Side-chain swaps in a nanobody against Hcp1

A protein surface made of loops and stretches of helix poses an awkward chemical problem. Charged groups, small nonpolar side chains and exposed backbone lie close together, and a binder has to compensate each polar group it covers for the water it displaces. Here that surface belongs to an Hcp1 family type VI secretion system effector, and the binder is a nanobody.

The target sequence is: MAFDMHLKFGSGDVEIKGASNHAKHKDQVPIIAWSWGTSNTGNLHTGAGYAAGGKANVKDISITKYVDSCSNALLNACCTGARVDSATLYVTNATGEQSDYVTIELSEGVMITSVSTGGSGGEDRLTENVTLHFGKFKYSFQPQDDKGKKQGGTKDFTFNMQEVKKS

The starting nanobody is: QVQLVESGGGLVQPGGSLRLSCAASGFSVGKGNMTWVRQAPGKGPEWIAVIRRLGQIERTDSTKGRFTISRDNAKNTLYLQMTSLKPEDTALYYCAKITVTNYGNDIAYRGPGTQVTVSS

Predicted complex (target, then binder):
């Protein structure tokens, strides 16, 4: 299964215009690769049960993109602390209706926490890795058949790291 | 609603000092990138000083050492301390909130400005 992947930046102290000419993702940032995860420390071995263990850790999202005209804005934001209010990662099925398969919405502030740029003398295009830190996420999944046709409603999960304070 | 309102301008003799103030509402000056810009009649805008969210300060060479940008986050106010004023500093001074674009720094919001006139 092939995917087109895009990152849309919302408004804020930095206004990022990406290079995409995709019909549904124009001016968004095309993504070559991404990774993201959460973890929990887990503590079933202390004998104190669930109340004594486990803390959720939400990693920054890491993306890989080609160097383009928005790279300067991302570098500026990283160095100066300029932020956007939100960003959305779209993973879109490349077949059929080109509908969104996975969406990760980032909100409650988005920081550019690193920009790592590199290349080699034999490559056609330079690449860079960008990491995003955020206050809240919504992970959404749209079930689809093997032809990219939607099956059922969207399934989602939302977590706000800034509001998790009481035990 | 974002609003920026400048004050503290006026007529001053050469060698004098002024402190310009910029009261902000609708956003926090401490959480943004802010600038003072001046515009003399018949000239383009000149960015005088920038203070970034993280506290970095950048100044134009034309006023190096004479003008100091600062902010008071508790009062949500941006300042420009001007000293050793010269007739060439005569201009409309306005504060602005910066947005970063693919093409560099741009102005998201600005105030109406306060006139500074340096004349004997």
């Amino acid at each position: 299964m092939a995917f087109d992947m895009h990152l849309k930046f919302g408004s804020g102290d930095v206004e990022i215009k990406g290079a995409s000419n995709h019909a549904k993702h124009k001016d968004q940032v095309p993504i070559i690769a991404w990774s993201w995860g959460t973890s929990n420390t887990g503590n079933l071995h202390t004998g104190a049960g669930y109340a004594a263990g486990g803390k959720a850790n939400v990693k920054d999202i890491s993306i890989t993109k080609y160097v383009d005209s928005c790279s300067n804005a991302l570098l500026n934001a990283c160095c100066t602390g300029a932020r956007v209010d939100s960003a959305t990662l779209y993973v879109t099925n490349a077949t059929g209706e080109q509908s969104d398969y996975v969406t990760i919405e980032l909100s409650e502030g988005v920081m550019i926490t690193s920009v790592s740029t590199g290349g080699s003398g034999g490559e056609d295009r330079l690449t860079e890795n960008v990491t995003l830190h955020f206050g809240k996420f919504k992970y959404s999944f749209q079930p689809q058949d093997d032809k990219g046709k939607k099956q059922g409603g969207t399934k989602d999960f939302t977590f706000n790291m800034q509001e998790v304070k009481k035990s | 609603q974002v609003q920026l309102v400048e004050s503290g301008g006026g007529l001053v003799q050469p060698g004098g000092s002024l402190r310009l103030s910029c009261a902000a509402s609708g956003f926090s000056v401490g959480k943004g990138n802010m600038t003072w810009v001046r515009q003399a009649p018949g000239k383009g805008p000149e960015w005088i000083a920038v203070i970034r969210r993280l506290g970095q300060i950048e100044r134009t060479d034309s006023t190096k050492g004479r003008f100091t940008i600062s902010r008071d986050n508790a009062k949500n106010t941006l300042y420009l301390q001007m000293t050793s004023l010269k007739p060439e500093d005569t201009a409309l001074y306005y504060c602005a909130k910066i947005t970063v674009t693919n093409y560099g720094n741009d102005i998201a919001y600005r105030g109406p400005g306060t006139q500074v006139t340096v004349s004997s």

All structures and binding changes are computed, not measured in the lab. Numbering is sequential along each chain and follows no antibody scheme. Each step makes one swap in the running best, which at first is the starting nanobody.

The Q56→N variant, in CDR2, is predicted to be the weaker binder. The glutamine hydrogen-bonds to the backbone of target C79, and asparagine, with the same amide on a shorter stalk, may not reach. The variant has no reliable modelled placement to check this against, and Q56 stays.

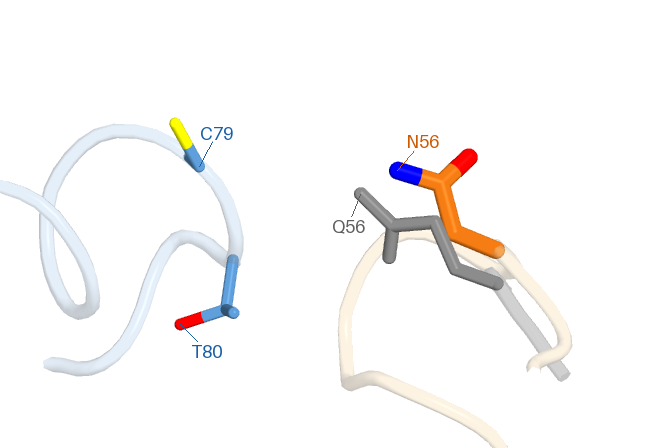
Q56→N beside target C79 and T80, with the old side chain in gray, the new one in orange and the target's residues in blue. Here and below, any dashes link polar atoms that lie close in one sampled model; only those that persist from model to model count as bonds in the text.

Following K97→V in CDR3, the nanobody is expected to bind more weakly. The lysine forms a salt bridge with target D13, which a short, neutral valine cannot make. That is the likely cost, although the variant's position on the target is uncertain. We keep the lysine.

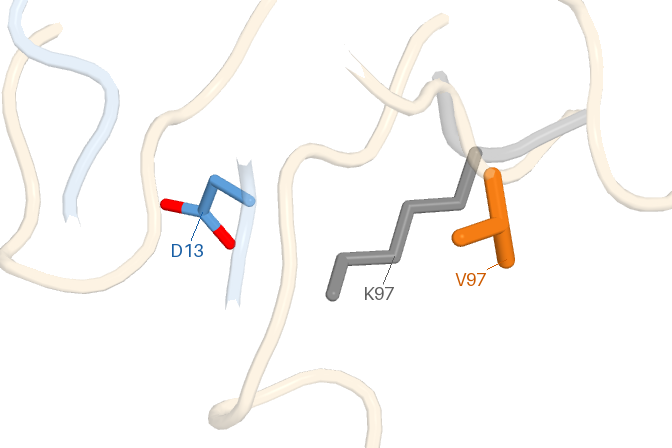
K97→V, shown with target D13.

For V100→T, also in CDR3, the prediction is strongly unfavorable. V100 pairs its backbone with that of target D13 and E15, while its side chain rests against V14, A73 and N76. Threonine is nearly the same shape but trades a methyl for a hydroxyl, and yields no dependable complex. I suspect the hydroxyl is costly to bury here, and the valine remains.

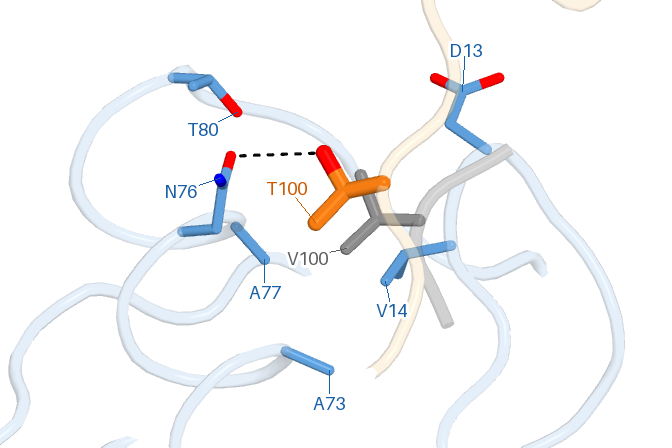
V100→T among target D13, V14, A73, N76, A77 and T80.

The R52→Y variant is predicted to bind the target much better. This CDR2 position lies against target T80 before and after, so the contacts do not explain the size of the gain. A rigid, neutral ring may simply cover the threonine better than a flexible, charged chain. This variant becomes the running best.

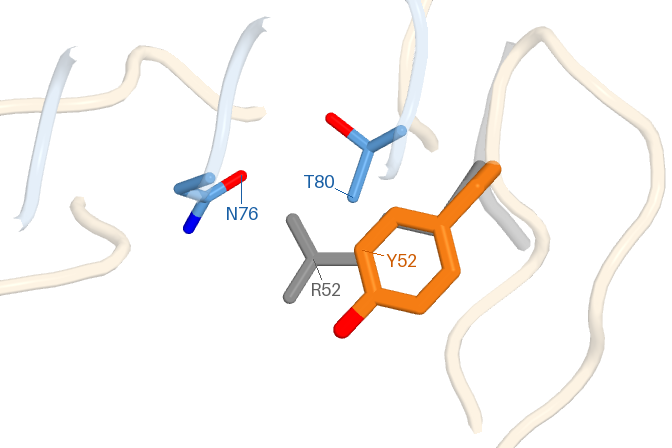
R52→Y next to target N76 and T80.

Built on that design, G32→H in CDR1 is modelled as the stronger binder. Glycine only grazes target D13, whereas histidine lies against it and forms a hydrogen bond. A ring NH is a natural partner for a carboxylate, which plausibly accounts for the gain. H32 is carried forward with Y52.

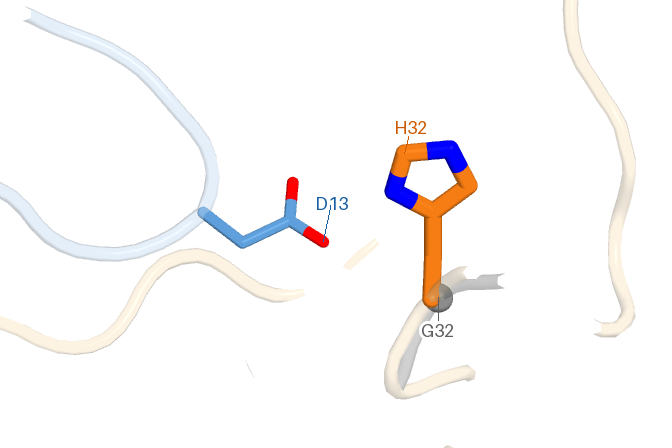
G32→H, shown with target D13.

Following N33→H at the next CDR1 position, predicted binding is weaker. Asparagine hydrogen-bonds to target T80, and histidine keeps that bond while adding packing against T80 and A82. The contacts offer no reason for the decline, though the ring may be an awkward fit. N33 stays.

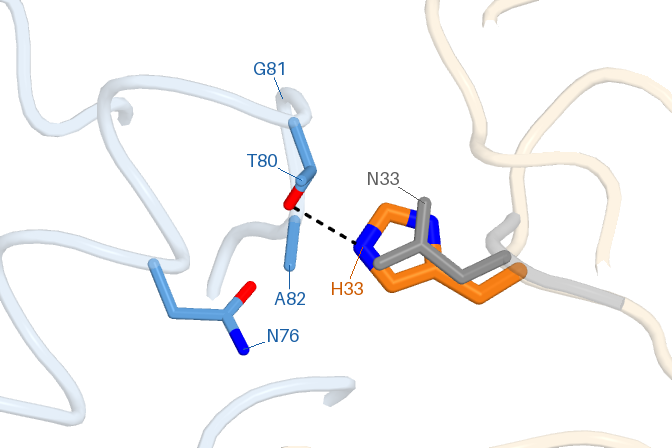
N33→H near target N76, T80, G81 and A82.

H32→F is computed to be unfavorable. Phenylalanine still leans on target D13 but cannot hydrogen-bond to it. Taken with the glycine result, this suggests that histidine's value lies in its polar nitrogen more than its bulk, and the running best retains it.

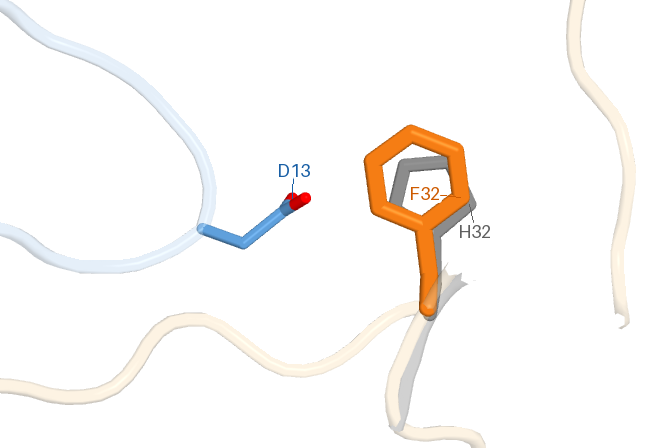
H32→F beside target D13.

The V100→G variant is expected to bind far worse, and is set aside. Glycine could in principle still pair with the target's backbone, but it has nothing to lay against target V14, A73 and N76, and it probably loosens CDR3 too. No trustworthy binding arrangement emerges.

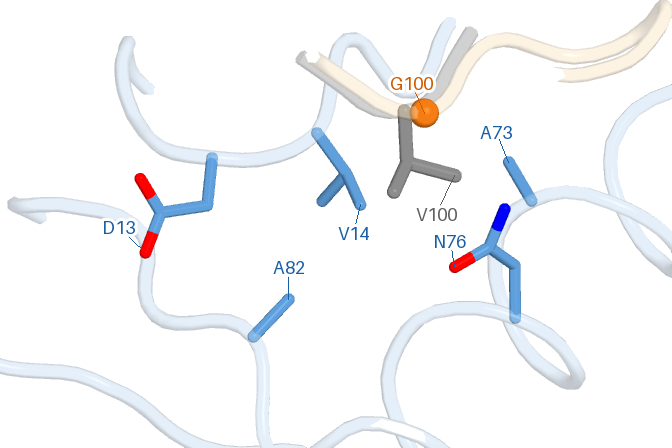
V100→G among target D13, V14, A73, N76 and A82.

The I98→R variant, in CDR3, is by far the weaker binder in the prediction. Either side chain only brushes target D13, and the differences appear elsewhere. Binder T99 gains packing against D13, but binder Q56 loses its hydrogen bond to the target's C79 backbone and V100 loses its packing against target V14. Perhaps the isoleucine helps hold the loop in shape. It stays in the running best.

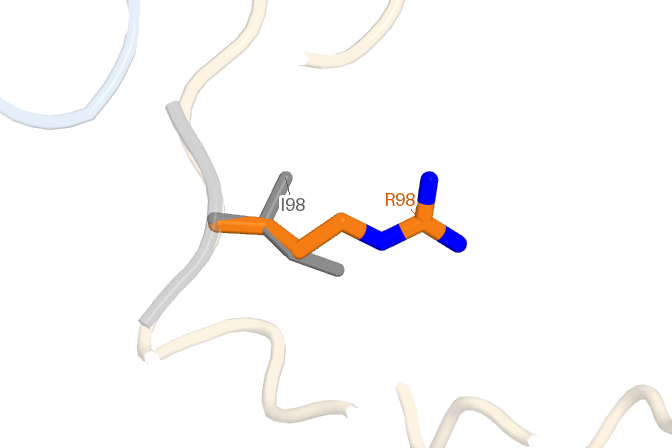
I98→R, with no target residue near enough to be drawn.

Following N102→Y, further along CDR3, the nanobody is predicted to bind much more weakly. The asparagine hydrogen-bonds to target S69 and the backbone of K17 while nestling against S69 and C70. Tyrosine is probably too large to stand in for that compact amide, though the variant cannot be placed with confidence. We keep N102.

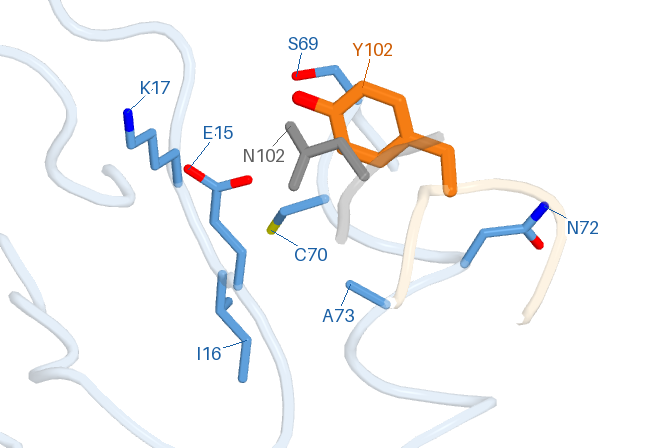
N102→Y with target E15, I16, K17, S69, C70, N72 and A73.

N102→E is also computed to be strongly unfavorable, and is dropped. Glutamate keeps the hydrogen bond and packing with target S69, and its backbone bonds to target N72, but the K17 bond and C70 packing are gone. An amide can donate a hydrogen bond to a backbone carbonyl and a carboxylate cannot, which may be the important difference.

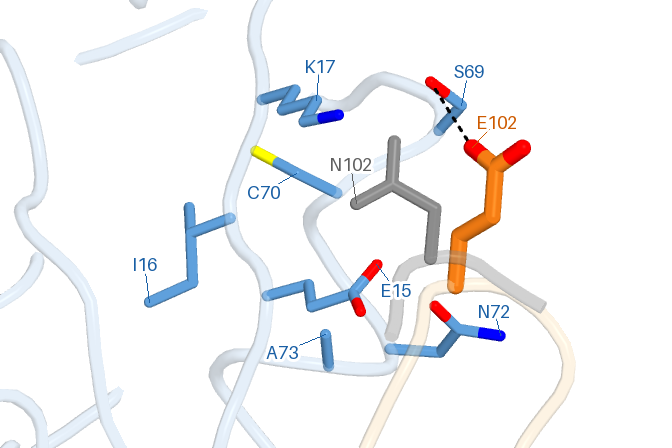
N102→E near target K17, S69, C70 and N72.

The T99→L variant, in CDR3, is predicted to bind better. Threonine hydrogen-bonds to the backbone of target G12 and D13, while leucine gives that up and lies along D13, V14 and E15. Even acidic residues have nonpolar carbons, and covering this stretch seems worth more than bonds that water could also supply. L99 joins Y52 and H32 in the running best.

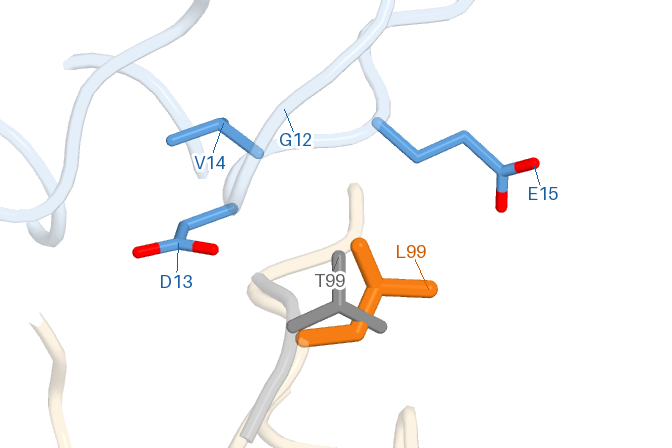
T99→L alongside target G12, D13, V14 and E15.

Made from this design, R53→N in CDR2 is modelled as the weaker binder. Arginine rests against target G81 and R83, despite sharing the latter's positive charge. Asparagine keeps the G81 packing and a backbone bond with target T80, and adds a hydrogen bond to the G81 backbone. However, the R83 contact goes, as does the bond from binder N102 to target S69. Those losses may outweigh any relief from repulsion, and R53 stays.

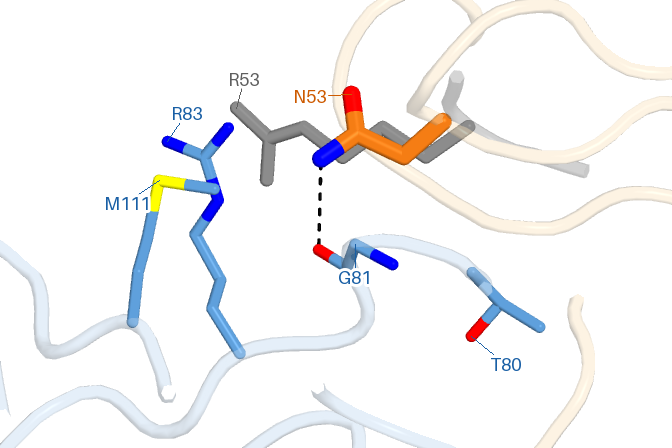
R53→N near target T80, G81, R83 and M111.

Following N105→Y in CDR3, the nanobody is expected to bind more weakly. Both residues hydrogen-bond to target N76, and tyrosine also presses against it, so the contacts leave this result unexplained. The asparagine is retained.

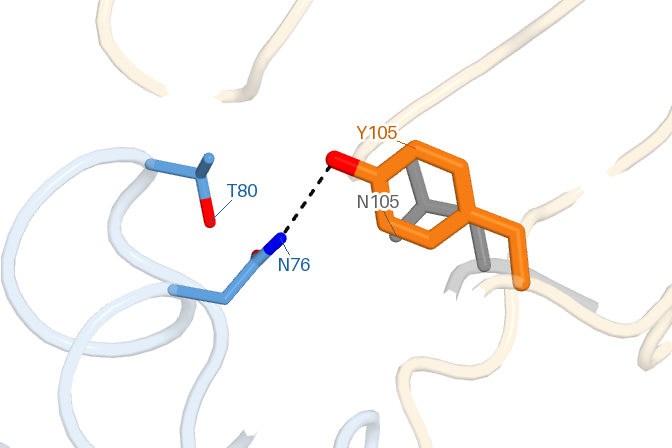
N105→Y beside target N76 and T80.

V100→I has essentially no predicted effect. Isoleucine preserves the backbone pairing with target D13 and E15 and the packing against V14, A73 and N76, and extends to A77. There seems to be room for an extra carbon but little reward for it, so the running best keeps valine.

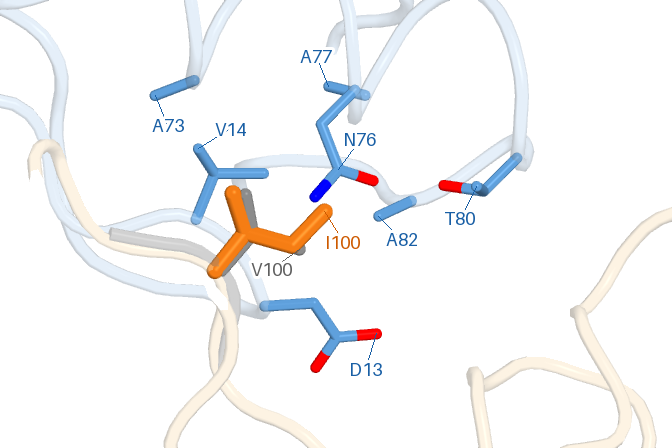
V100→I among target D13, V14, A73, N76, A77, T80 and A82.

The T101→V variant, in CDR3, is predicted to bind worse. Both side chains make only glancing contact with target E15 and A73, which tells us little. The hydroxyl may matter to the loop's conformation or solvation, and T101 remains.

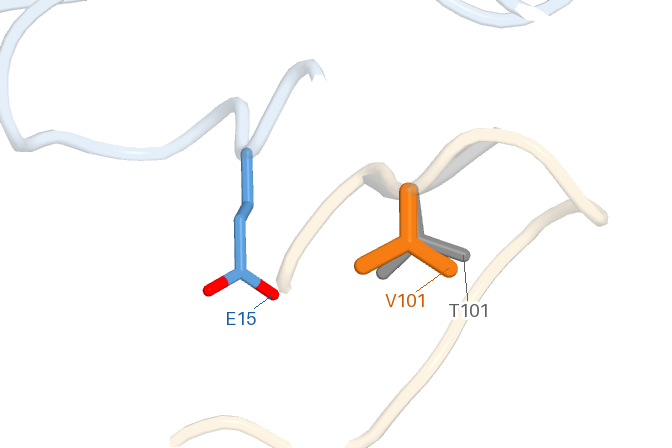
T101→V, shown with target E15.

The L99→D variant is computed to be much the weaker binder, and is not kept. Leucine lies along target D13, V14 and E15, so aspartate would remove that nonpolar cover and bring a negative charge close to acidic side chains. Repulsion is a reasonable inference, though the variant's own binding geometry is unresolved.

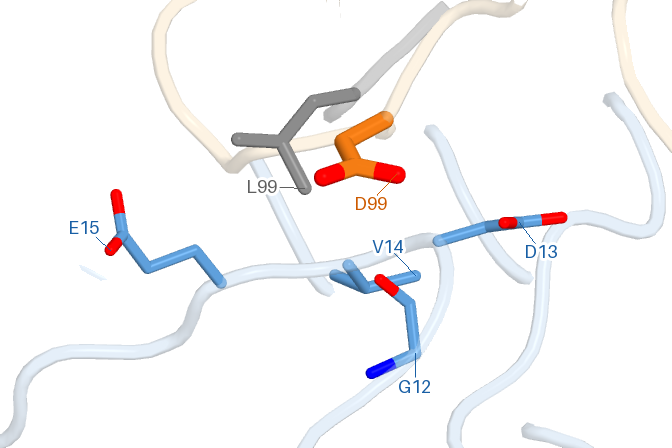
L99→D laid onto the earlier design's pose, with target G12, D13, V14 and E15.

Following V100→K, the nanobody is expected to bind far more weakly, and valine stays. Lysine would bring a long, charged chain to where valine meets target V14, A73 and N76, and no convincing complex is found. With threonine, glycine and isoleucine, this points to a spot that needs a modest nonpolar side chain.

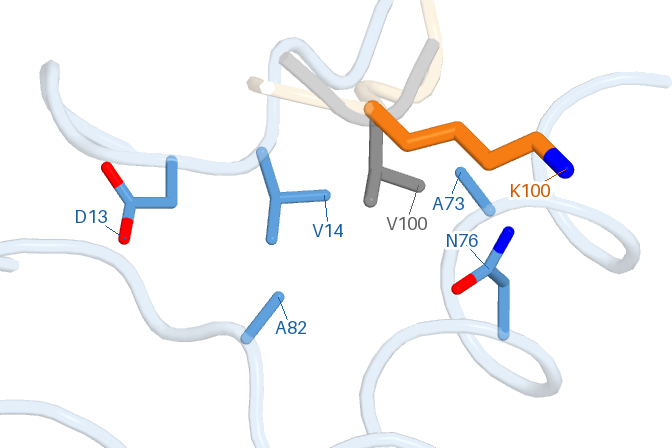
V100→K laid onto the earlier design's pose, with target D13, V14, A73, N76 and A82.

The best design of the series is G32→H/R52→Y/T99→L. It is predicted to bind far better than the starting nanobody, and its interface is modelled with confidence.

Its sequence is: QVQLVESGGGLVQPGGSLRLSCAASGFSVGKHNMTWVRQAPGKGPEWIAVIYRLGQIERTDSTKGRFTISRDNAKNTLYLQMTSLKPEDTALYYCAKILVTNYGNDIAYRGPGTQVTVSS

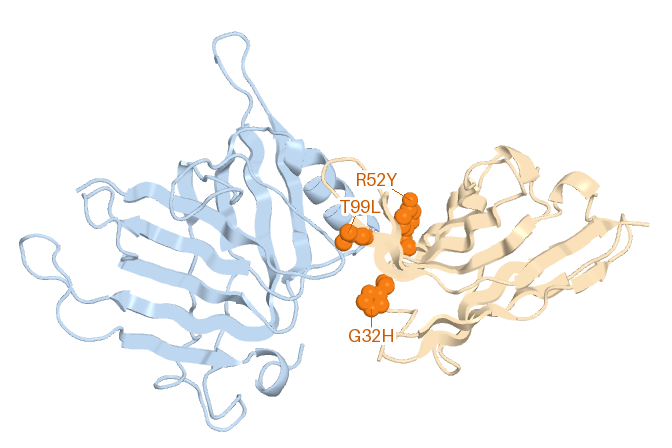
The whole final complex, with the target in pale blue, the nanobody in pale orange and the side chains that differ from the start as orange spheres.

The predictions favor a CDR3 that follows the target's loop from D13 to K17 and also meets the neighboring helical residues. Binder position 100 pairs with the target's backbone and wants valine or isoleucine, position 99 does best with nonpolar leucine among the residues tried, and position 102 wants asparagine's small amide for target K17 and S69. Target D13 is best met by a positive charge at binder position 97 and a hydrogen-bonding histidine at 32.

Around target T80, the favored binder residues are an aromatic Y52 and a compact N33, with R53 and L54 supplying backbone bonds and packing, while binder N105 serves target N76. The predictions also favor keeping binder I98 and T101, which hardly meet the target, and Q56, although its bond to target C79 does not appear in the final interface.

The things to avoid are glycine, a hydroxyl or a charge at binder position 100, an acid at 99 or 102, arginine at 98, and rings in place of the asparagines at 33, 102 and 105, even where a ring adds contact.